Biochemist: The target is a putative toxin-antitoxin system toxin component of the PIN family, from Actinomycetota, and the starting binder is a nanobody. Each chain is numbered sequentially from its first residue.
Target sequence: MTRAVLDPNVLISAFISQRGSSPDRIVRAWREGAFELVVSPKLLAELTEVLDRPKFRRQSADGRASAYVRTLAAGASRHGDPPDPPPVSPDADDDYLFALARAAGADAVVSGDQHLTGLAAPSPPVLTPRQFLERLQRARP
Starting binder sequence: QVQLQESGGGLVQAGGSLRLSCAASGSLSDSTVVGWYRQAPGKQREFVAISVLGIPVYAGSVKGRFTISRDNAKNTVYLQMNSLEPEDTAVYYCNVATRSGSYWGQGTQVTVSA

The two are predicted to dock like this:
């Protein structure tokens, strides 16, 4: 089964976007058991902090943001954050995603961020949301 | 940067209880993810419990026996462990995570004898 770390921005986009977007389709595929989603405490903390911001207040009303985070925390593969992530990205705040992915044996980090998609030879590779969906379609039995 | 100090570990007979504490050097906020992990000799560190937005999530092997809680006024995270079994024997690590980092304590030994 494919195993992936999703950039928090992909998870946020899935929460706020219209149905049918690539992020939405990825999270739907996860709920249907198409791949194993890897999360960590830092990833979840980043997600909760961002969703608490005023610009997301409307989308977070009625406890939907809390329910979304609960669903991710309970249903995803929970791994501890490796200490001292090696530098791999122009933005050091993203380095932990690669340390997590390597420790968890993930096949990919999924992101639309040009800082990540532009890396020369990341390990594991970075896939855009569309590229990841295409990979999941090829892996179907 | 958050420094963590665990306490409350020790030797206990099967069926017994222990309460672990984890004192944090900085303020804990509602968005702070707190948790407990454990590592038995020769095994990888494994998930025990986390609290995300006040919602606890437990490993299946401890659900119903362990309770995570926190006291933000004291900057302290707790793990109440009831009905302990020998397979719960491990070093237990406190974890606190924010957007800026994920921090670990040094661990406290829990040993459950038959």
């Amino acid at each position: 089964m494919t195993r992936a770390v999703l950039d928090p921005n992909v998870l946020i986009s899935a929460f706020i976007s219209q149905r049918g977007s690539s992020p939405d389709r990825i999270v739907r595929a996860w709920r249907e058991g198409a791949f194993e989603l890897v999360v960590s405490p830092k990833l979840l903390a980043e997600l909760t902090e961002v969703l608490d911001r005023p610009k997301f207040r409307r989308q977070s009303a009625d406890g939907r943001a809390s329910a979304y985070v609960r669903t991710l925390a309970a249903g995803a593969s929970r791994h501890g954050d490796p200490p001292d992530p090696p530098p791999v990205s122009p933005d050091a705040d993203d380095d932990y995603l690669f340390a997590l992915a390597r420790a968890a044996g993930a096949d990919a980090v999924v992101s639309g961020d040009q800082h990540l998609t532009g890396l020369a030879a990341p390990s594991p590779p970075v896939l855009t949301p569309r590229q990841f969906l295409e990979r999941l379609q090829r892996a179907r039995p | 940067q958050v420094q963590l100090q665990e306490s409350g570990g020790g030797l206990v007979q099967a069926g017994g209880s222990l309460r672990l504490s984890c004192a944090a050097s900085g303020s804990l906020s509602d968005s702070t993810v707190v948790g407990w992990y454990r590592q038995a000799p020769g095994k990888q560190r494994e998930f025990v419990a986390i609290s995300v937005l006040g919602i606890p999530v437990y490993a299946g092997s401890v659900k119903g026996r362990f309770t995570i809680s926190r006291d933000n006024a004291k900057n302290t995270v707790y793990l109440q462990m009831n009905s302990l079994e020998p397979e719960d024997t491990a070093v237990y690590y406190c974890n606190v995570a924010t957007r800026s980092g994920s921090y670990w304590g040094q661990g406290t030994q829990v040993t459950v004898s038959a």
None of these binders has been made or tested in a laboratory; the structures and the effects on binding are all computed predictions. Take R99N first, in CDR3 of the binder. Is the R99N variant a stronger binder?

Structural biologist: No, it is predicted to be a much weaker one, so the baseline stays as it is. In the baseline, the binder's Arg99 forms salt bridges with the target's Glu46 and Glu49 and rests against both, while its backbone hydrogen-bonds to target Lys42. Asn99 keeps the backbone bond and still touches both glutamates, but the salt bridges are gone. The likely reason is that asparagine is neutral and fairly small, so it gives up the charge pairing and offers little bulk in return.

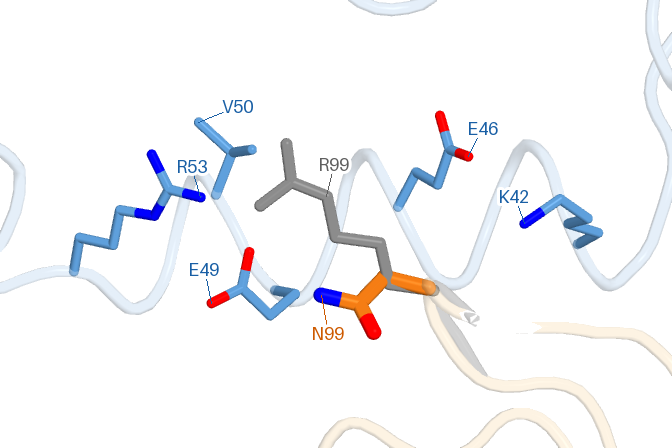
Close-up of R99N, with the old side chain in gray, the new one in orange and target residues including Lys42, Glu46 and Glu49 in blue. Each close-up shows one of several predicted models, with close polar atoms joined by dashes; the text follows the consensus of the predictions, so the two can differ.

Biochemist: Now V52Y + L53E, two neighbouring swaps in CDR2. After both, how well does this binder bind?

Structural biologist: Probably far less well than before, by the predictions, and neither swap is kept. In the baseline, Leu53 packs against the target's Thr48, Ser66 and Val69, while Val52 only grazes Leu44, Thr48, Val69 and Ala73. With Tyr52 and Glu53 the model no longer settles on a trustworthy placement, so no new contacts can be read. A negative charge in place of a greasy leucine may well be part of the trouble, but the two swaps came together and can't be judged apart.

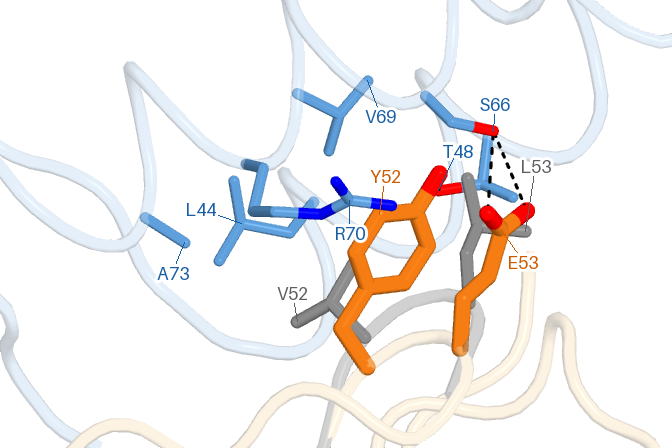
Close-up of V52Y + L53E, with target residues including Thr48, Ser66, Val69 and Ala73.

Biochemist: Next is S100R + S102P, both in CDR3. Does this pair undermine what the baseline already does well against the target?

Structural biologist: Yes, the modelling has it undermining the baseline badly, and the baseline is unchanged. Ser102 hydrogen-bonds to target Asp81 and sits against it; Ser100 has only a glancing contact with target Lys42. The candidate gives no reliable docked arrangement. Proline's side chain can't hydrogen-bond, so losing the link to Asp81 is a plausible cause, though S100R may also contribute.

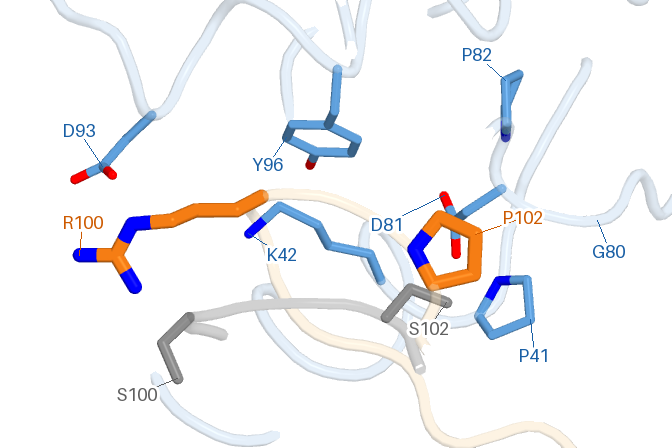
Close-up of S100R + S102P, with the variant laid onto the earlier design's pose and target residues including Lys42 and Asp81.

Biochemist: A97S is a single small swap in CDR3. Is the A97S variant a stronger binder?

Structural biologist: No, it's expected to be a much weaker binder, and Ala97 stays. That alanine packs against the target's Pro41. With Ser97 the predicted placement becomes unreliable, so there is no new contact to compare. Serine is more polar, which suits a proline surface less well, but that alone hardly accounts for so large a drop.

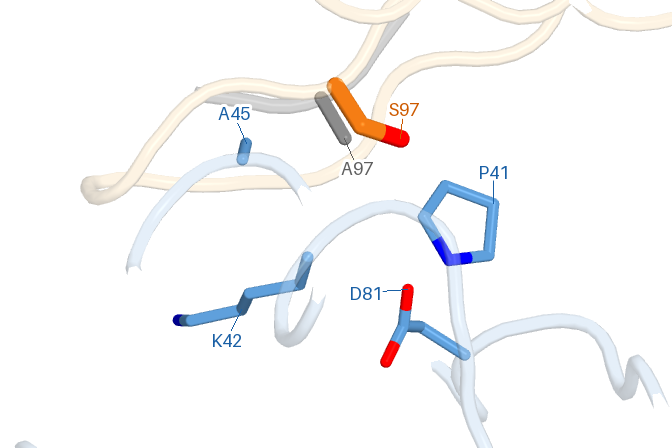
Close-up of A97S, with target residues including Pro41 and Lys42.

Biochemist: Y58D is at the edge of CDR2. After Y58D, how well does this binder bind?

Structural biologist: Probably about as well as before, according to the model; the swap isn't adopted. Tyr58 makes only a marginal contact with target Arg78, and Asp58 makes no steady contact at all. Nearby, the binder's Val57 also loses its packing on Arg78. The level result suggests that Tyr58 was contributing little.

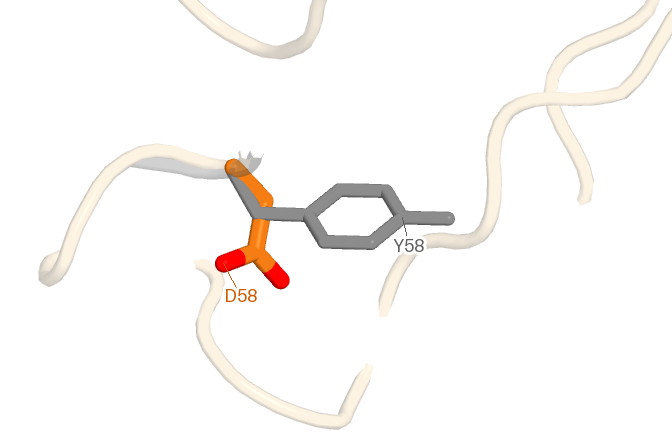
Close-up of Y58D, where no target residue is close enough to be drawn.

Biochemist: T98N is in CDR3, next to Arg99. Does it undermine what the baseline already does well?

Structural biologist: No, it keeps pace in the predictions, but it isn't carried forward. Thr98 lightly touches the target's Lys42 and Ala45, and Asn98 adds an equally light touch on Glu49. Meanwhile, neighbouring Arg99 loses its packing and salt bridge with Glu46 while keeping those with Glu49. The contacts don't show why that loss leaves the overall result level.

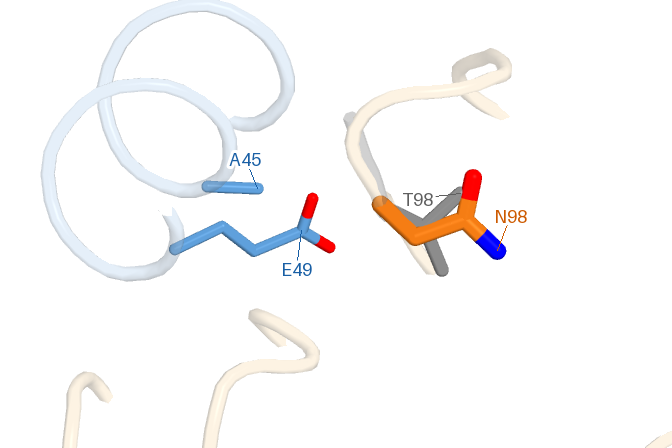
Close-up of T98N, with the target's Ala45 and Glu49.

Biochemist: I55N puts a polar side chain into CDR2. Is the I55N variant a stronger binder?

Structural biologist: Yes, stronger, as computed, and Asn55 becomes part of the baseline. Ile55 packs against target Arg70, and so does Asn55. A polar side chain is probably a better neighbour for a charged arginine than a greasy one. Other contacts thin out: Ser31 loses its backbone hydrogen bond to target Thr48, Tyr37 its packing on Pro41, and Val57 its packing on Ala73. Those losses don't explain a gain, so the reason stays tentative.

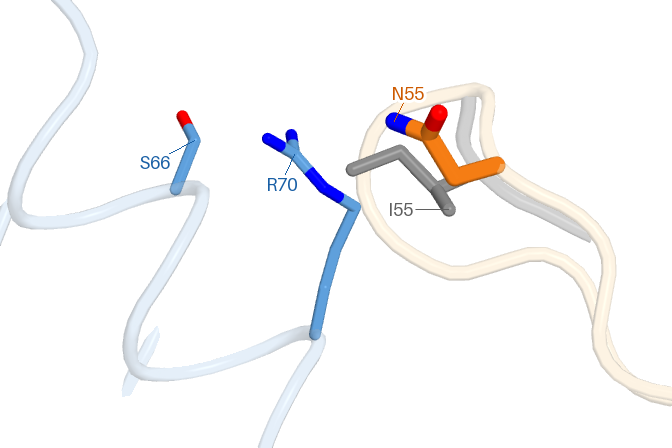
Close-up of I55N, with the target's Ser66 and Arg70.

Biochemist: On that baseline, T98N returns, this time with S100R. After T98N + S100R, how well does this binder bind?

Structural biologist: Probably better than before, on the modelled evidence, and both swaps join the baseline. The contacts give little explanation. Asn98 still brushes Lys42 and Ala45 but no longer Glu49, and Arg100 has the same faint contact with Lys42 that Ser100 had. Two positive charges near each other offer no obvious benefit. T98N alone came out level, which hints that S100R matters, but that comparison was made before I55N, so the credit stays open.

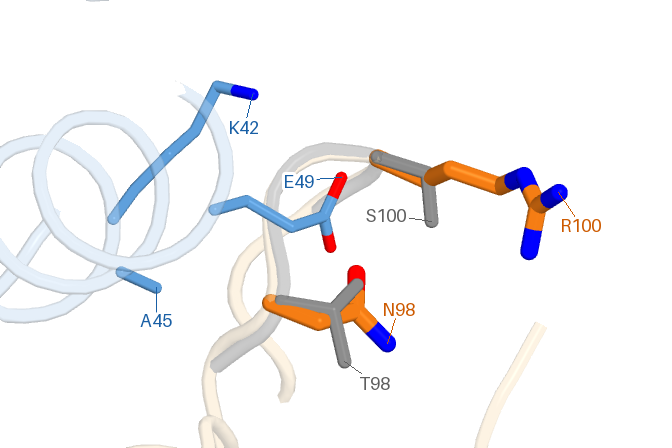
Close-up of T98N + S100R, with the target's Lys42, Ala45 and Glu49.

Biochemist: S31K + R99Y changes CDR1 and CDR3 at once. Does this pair undermine what the baseline already does well?

Structural biologist: No, it is predicted to build on it, and both swaps are kept. Ser31 rests against target Thr48; Lys31 does too, and adds salt bridges with Glu49 and Asp52. Arg99 gives up its salt bridge with Glu49 and its packing on Glu46. It also sat close to the target's Arg53, a like charge. Tyr99 keeps the backbone bond to Lys42 and the packing on Glu49. One reading is that Lys31 takes over the charge pairing while tyrosine supplies aromatic bulk, though the pair was only tested together.

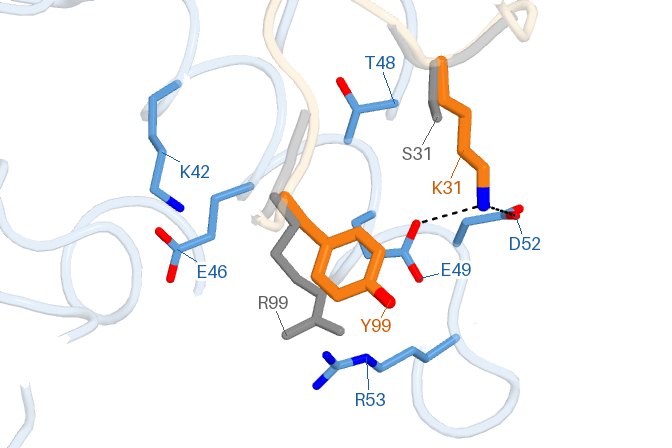
Close-up of S31K + R99Y, with target residues including Lys42, Thr48, Glu49 and Asp52.

Biochemist: K31S + V33L stays in CDR1 and puts serine back at position 31. Is this variant a stronger binder?

Structural biologist: No, it's a much weaker binder in the predictions, so Lys31 and Val33 remain. Ser31 has no salt bridge to Glu49 or Asp52 and only skims Ala45, Thr48 and Glu49. Leu33 packs on the target's Pro41, Leu44 and Ala45, just as Val33 does. Tyr37 and Asn95 gain packing on Pro41, while Leu53 loses Val69. The lost charge pairing is the likeliest cause, but a cost from the larger leucine can't be excluded.

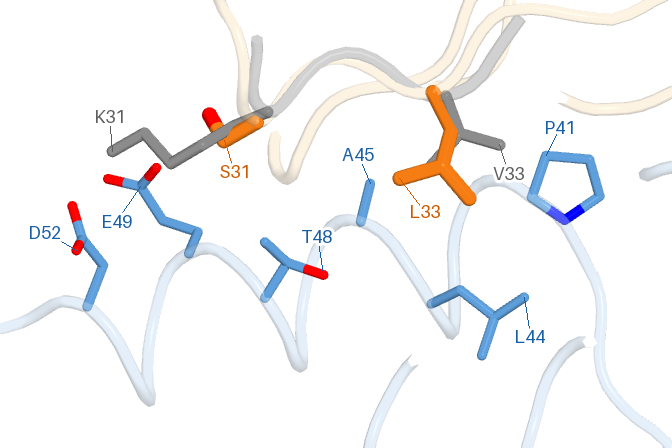
Close-up of K31S + V33L, with target residues including Pro41, Leu44, Glu49 and Asp52.

Biochemist: G101A + S102N changes two neighbours in CDR3. After both, how well does this binder bind?

Structural biologist: Probably less well than before, the model suggests, and neither is adopted. Ser102 hydrogen-bonds to Asp81 and packs on it. Asn102 still packs there, but its hydrogen bond now goes to Asp81's backbone. Ala101 grazes Lys42 just as Gly101 did. Some contacts are even gained: Val57 on Ala73, Tyr99 on Glu46, and a backbone hydrogen bond from Arg100 to Lys42. The contact list therefore doesn't explain the decline.

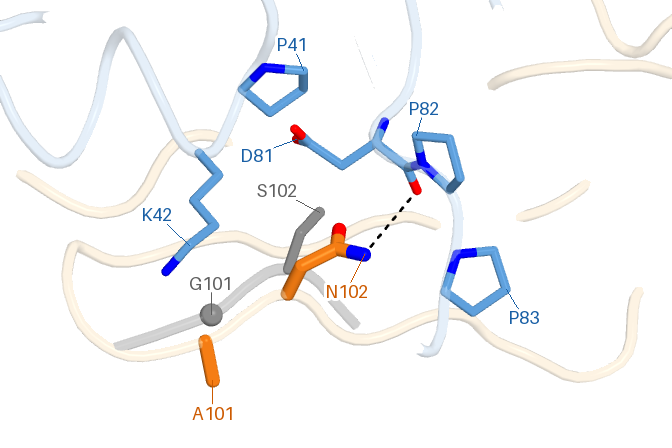
Close-up of G101A + S102N, with target residues including Lys42 and Asp81.

Biochemist: I50K + L53N makes two CDR2 positions polar. Does this pair undermine what the baseline already does well?

Structural biologist: Yes, it's expected to undermine it severely, and the baseline holds. Ile50 packs on target Arg78. Leu53 packs on Thr48, Ser66 and Val69, and its backbone hydrogen-bonds to Arg70. The candidate has no dependable predicted placement. Lys50 would bring a positive charge towards Arg78, and Asn53 would be less greasy than leucine; either could hurt, and the test doesn't separate them.

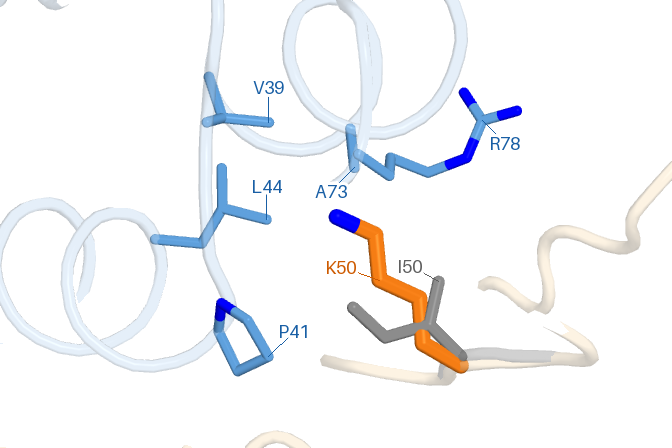
Close-up of I50K from the I50K + L53N candidate, with the variant laid onto the earlier design's pose and target residues including Pro41, Ala73 and Arg78.

Biochemist: V57I is a modest enlargement in CDR2. Is the V57I variant a stronger binder?

Structural biologist: No, it is predicted to bind about as well, and Val57 stays. Valine packs on the target's Ala74 and Arg78; isoleucine packs on Ala73 and Ala74 instead. Both side chains are greasy and similar in size, which fits a level result.

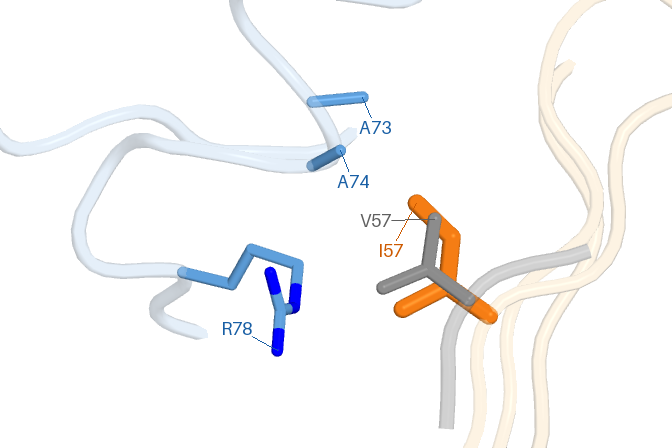
Close-up of V57I, with the target's Ala73, Ala74 and Arg78.

Biochemist: V52K + R100E alters charge in both CDR2 and CDR3. After these swaps, how well does this binder bind?

Structural biologist: Probably far less well than before, in the model's estimate, so neither is taken up. Val52 packs on target Ala73, and Arg100 lightly touches Lys42. No convincing docked arrangement comes out for the candidate. Glu100 would have the opposite charge to Lys42, yet any such benefit doesn't rescue it. A charged lysine replacing valine beside an alanine is a reasonable suspect, but not an isolated one.

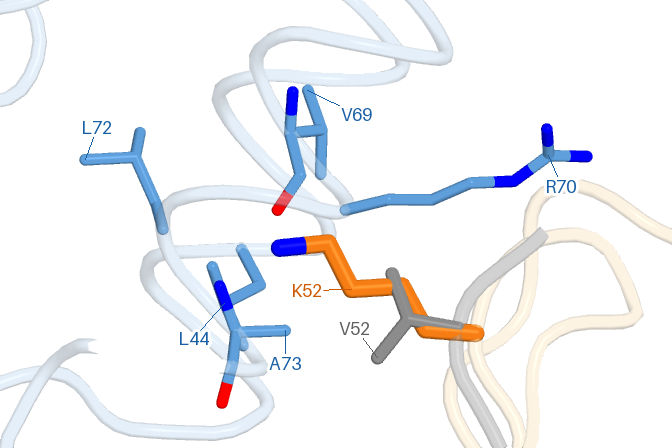
Close-up of V52K from the V52K + R100E candidate, with the variant laid onto the earlier design's pose and target residues including Leu44, Val69 and Ala73.

Biochemist: V33T + R100K pairs a CDR1 swap with a CDR3 one. Does it undermine what the baseline already does well?

Structural biologist: Yes, the predictions say it does, and both swaps are dropped. Val33 packs on Pro41, Leu44 and Ala45, whereas Thr33 keeps only Pro41. Lys100 retains the positive charge and the faint contact with Lys42. Threonine's extra polarity against a greasy patch is the likelier cause, though R100K isn't ruled out.

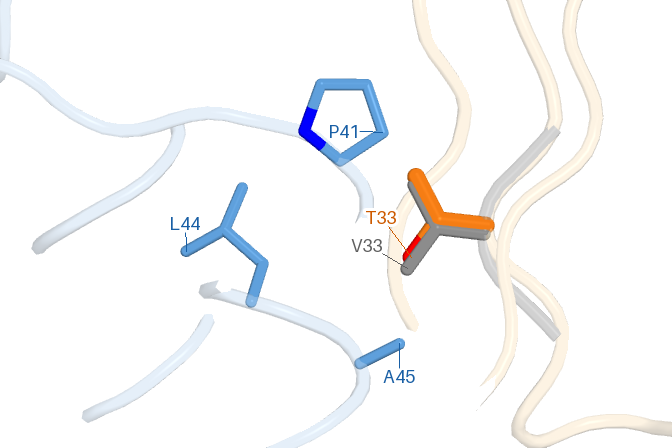
Close-up of V33T from the V33T + R100K candidate, with the target's Pro41, Leu44 and Ala45.

Biochemist: Which design stands as the overall best?

Structural biologist: The one carrying S31K, I55N, T98N, R99Y and S100R. It is predicted to bind far better than the starting design, with a confidently modelled interface.
Final binder sequence: QVQLQESGGGLVQAGGSLRLSCAASGSLSDKTVVGWYRQAPGKQREFVAISVLGNPVYAGSVKGRFTISRDNAKNTVYLQMNSLEPEDTAVYYCNVANYRGSYWGQGTQVTVSA

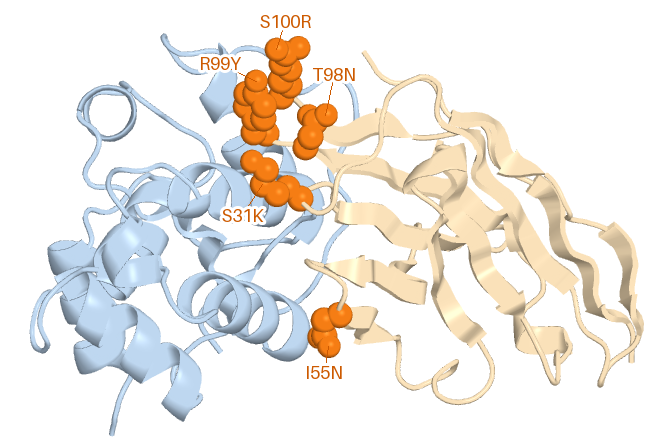
The whole final complex, with the target in pale blue, the binder in pale orange and the side chains that differ from the start as orange spheres.

Biochemist: So what does this target want from a binder?

Structural biologist: The predictions favor a greasy centre with well-placed polar and charged contacts around it. Val33 suits Pro41, Leu44 and Ala45. Ile50, Val52 and Leu53 are best left greasy, since every candidate bringing charge or extra polarity there fared far worse, always in pairs. Position 57 accepts valine or isoleucine. Ala97, against Pro41, is best left alone: even serine was costly.

Around that centre, Lys31 is favored for pairing with Glu49 and Asp52, and Asn55 for sitting beside Arg70. At position 99, tyrosine works alongside Lys31, while asparagine in place of the original arginine did badly. Ser102 is worth keeping for its bond to Asp81, as both replacements lost ground, though each came with another swap. Asn98 and Arg100 belong to the best design, but their contacts don't say why. Position 58 seems tolerant, at least of aspartate.

Biochemist: And what should be avoided?

Structural biologist: Charge in the greasy CDR2 contacts, proline at 102, and removing Lys31 without replacing its charge pairing. Tyr37, Phe47 and Trp104 also touch the target, around Gly80, Arg78 and Asp81, but no swap tests them, so keeping them is the cautious choice.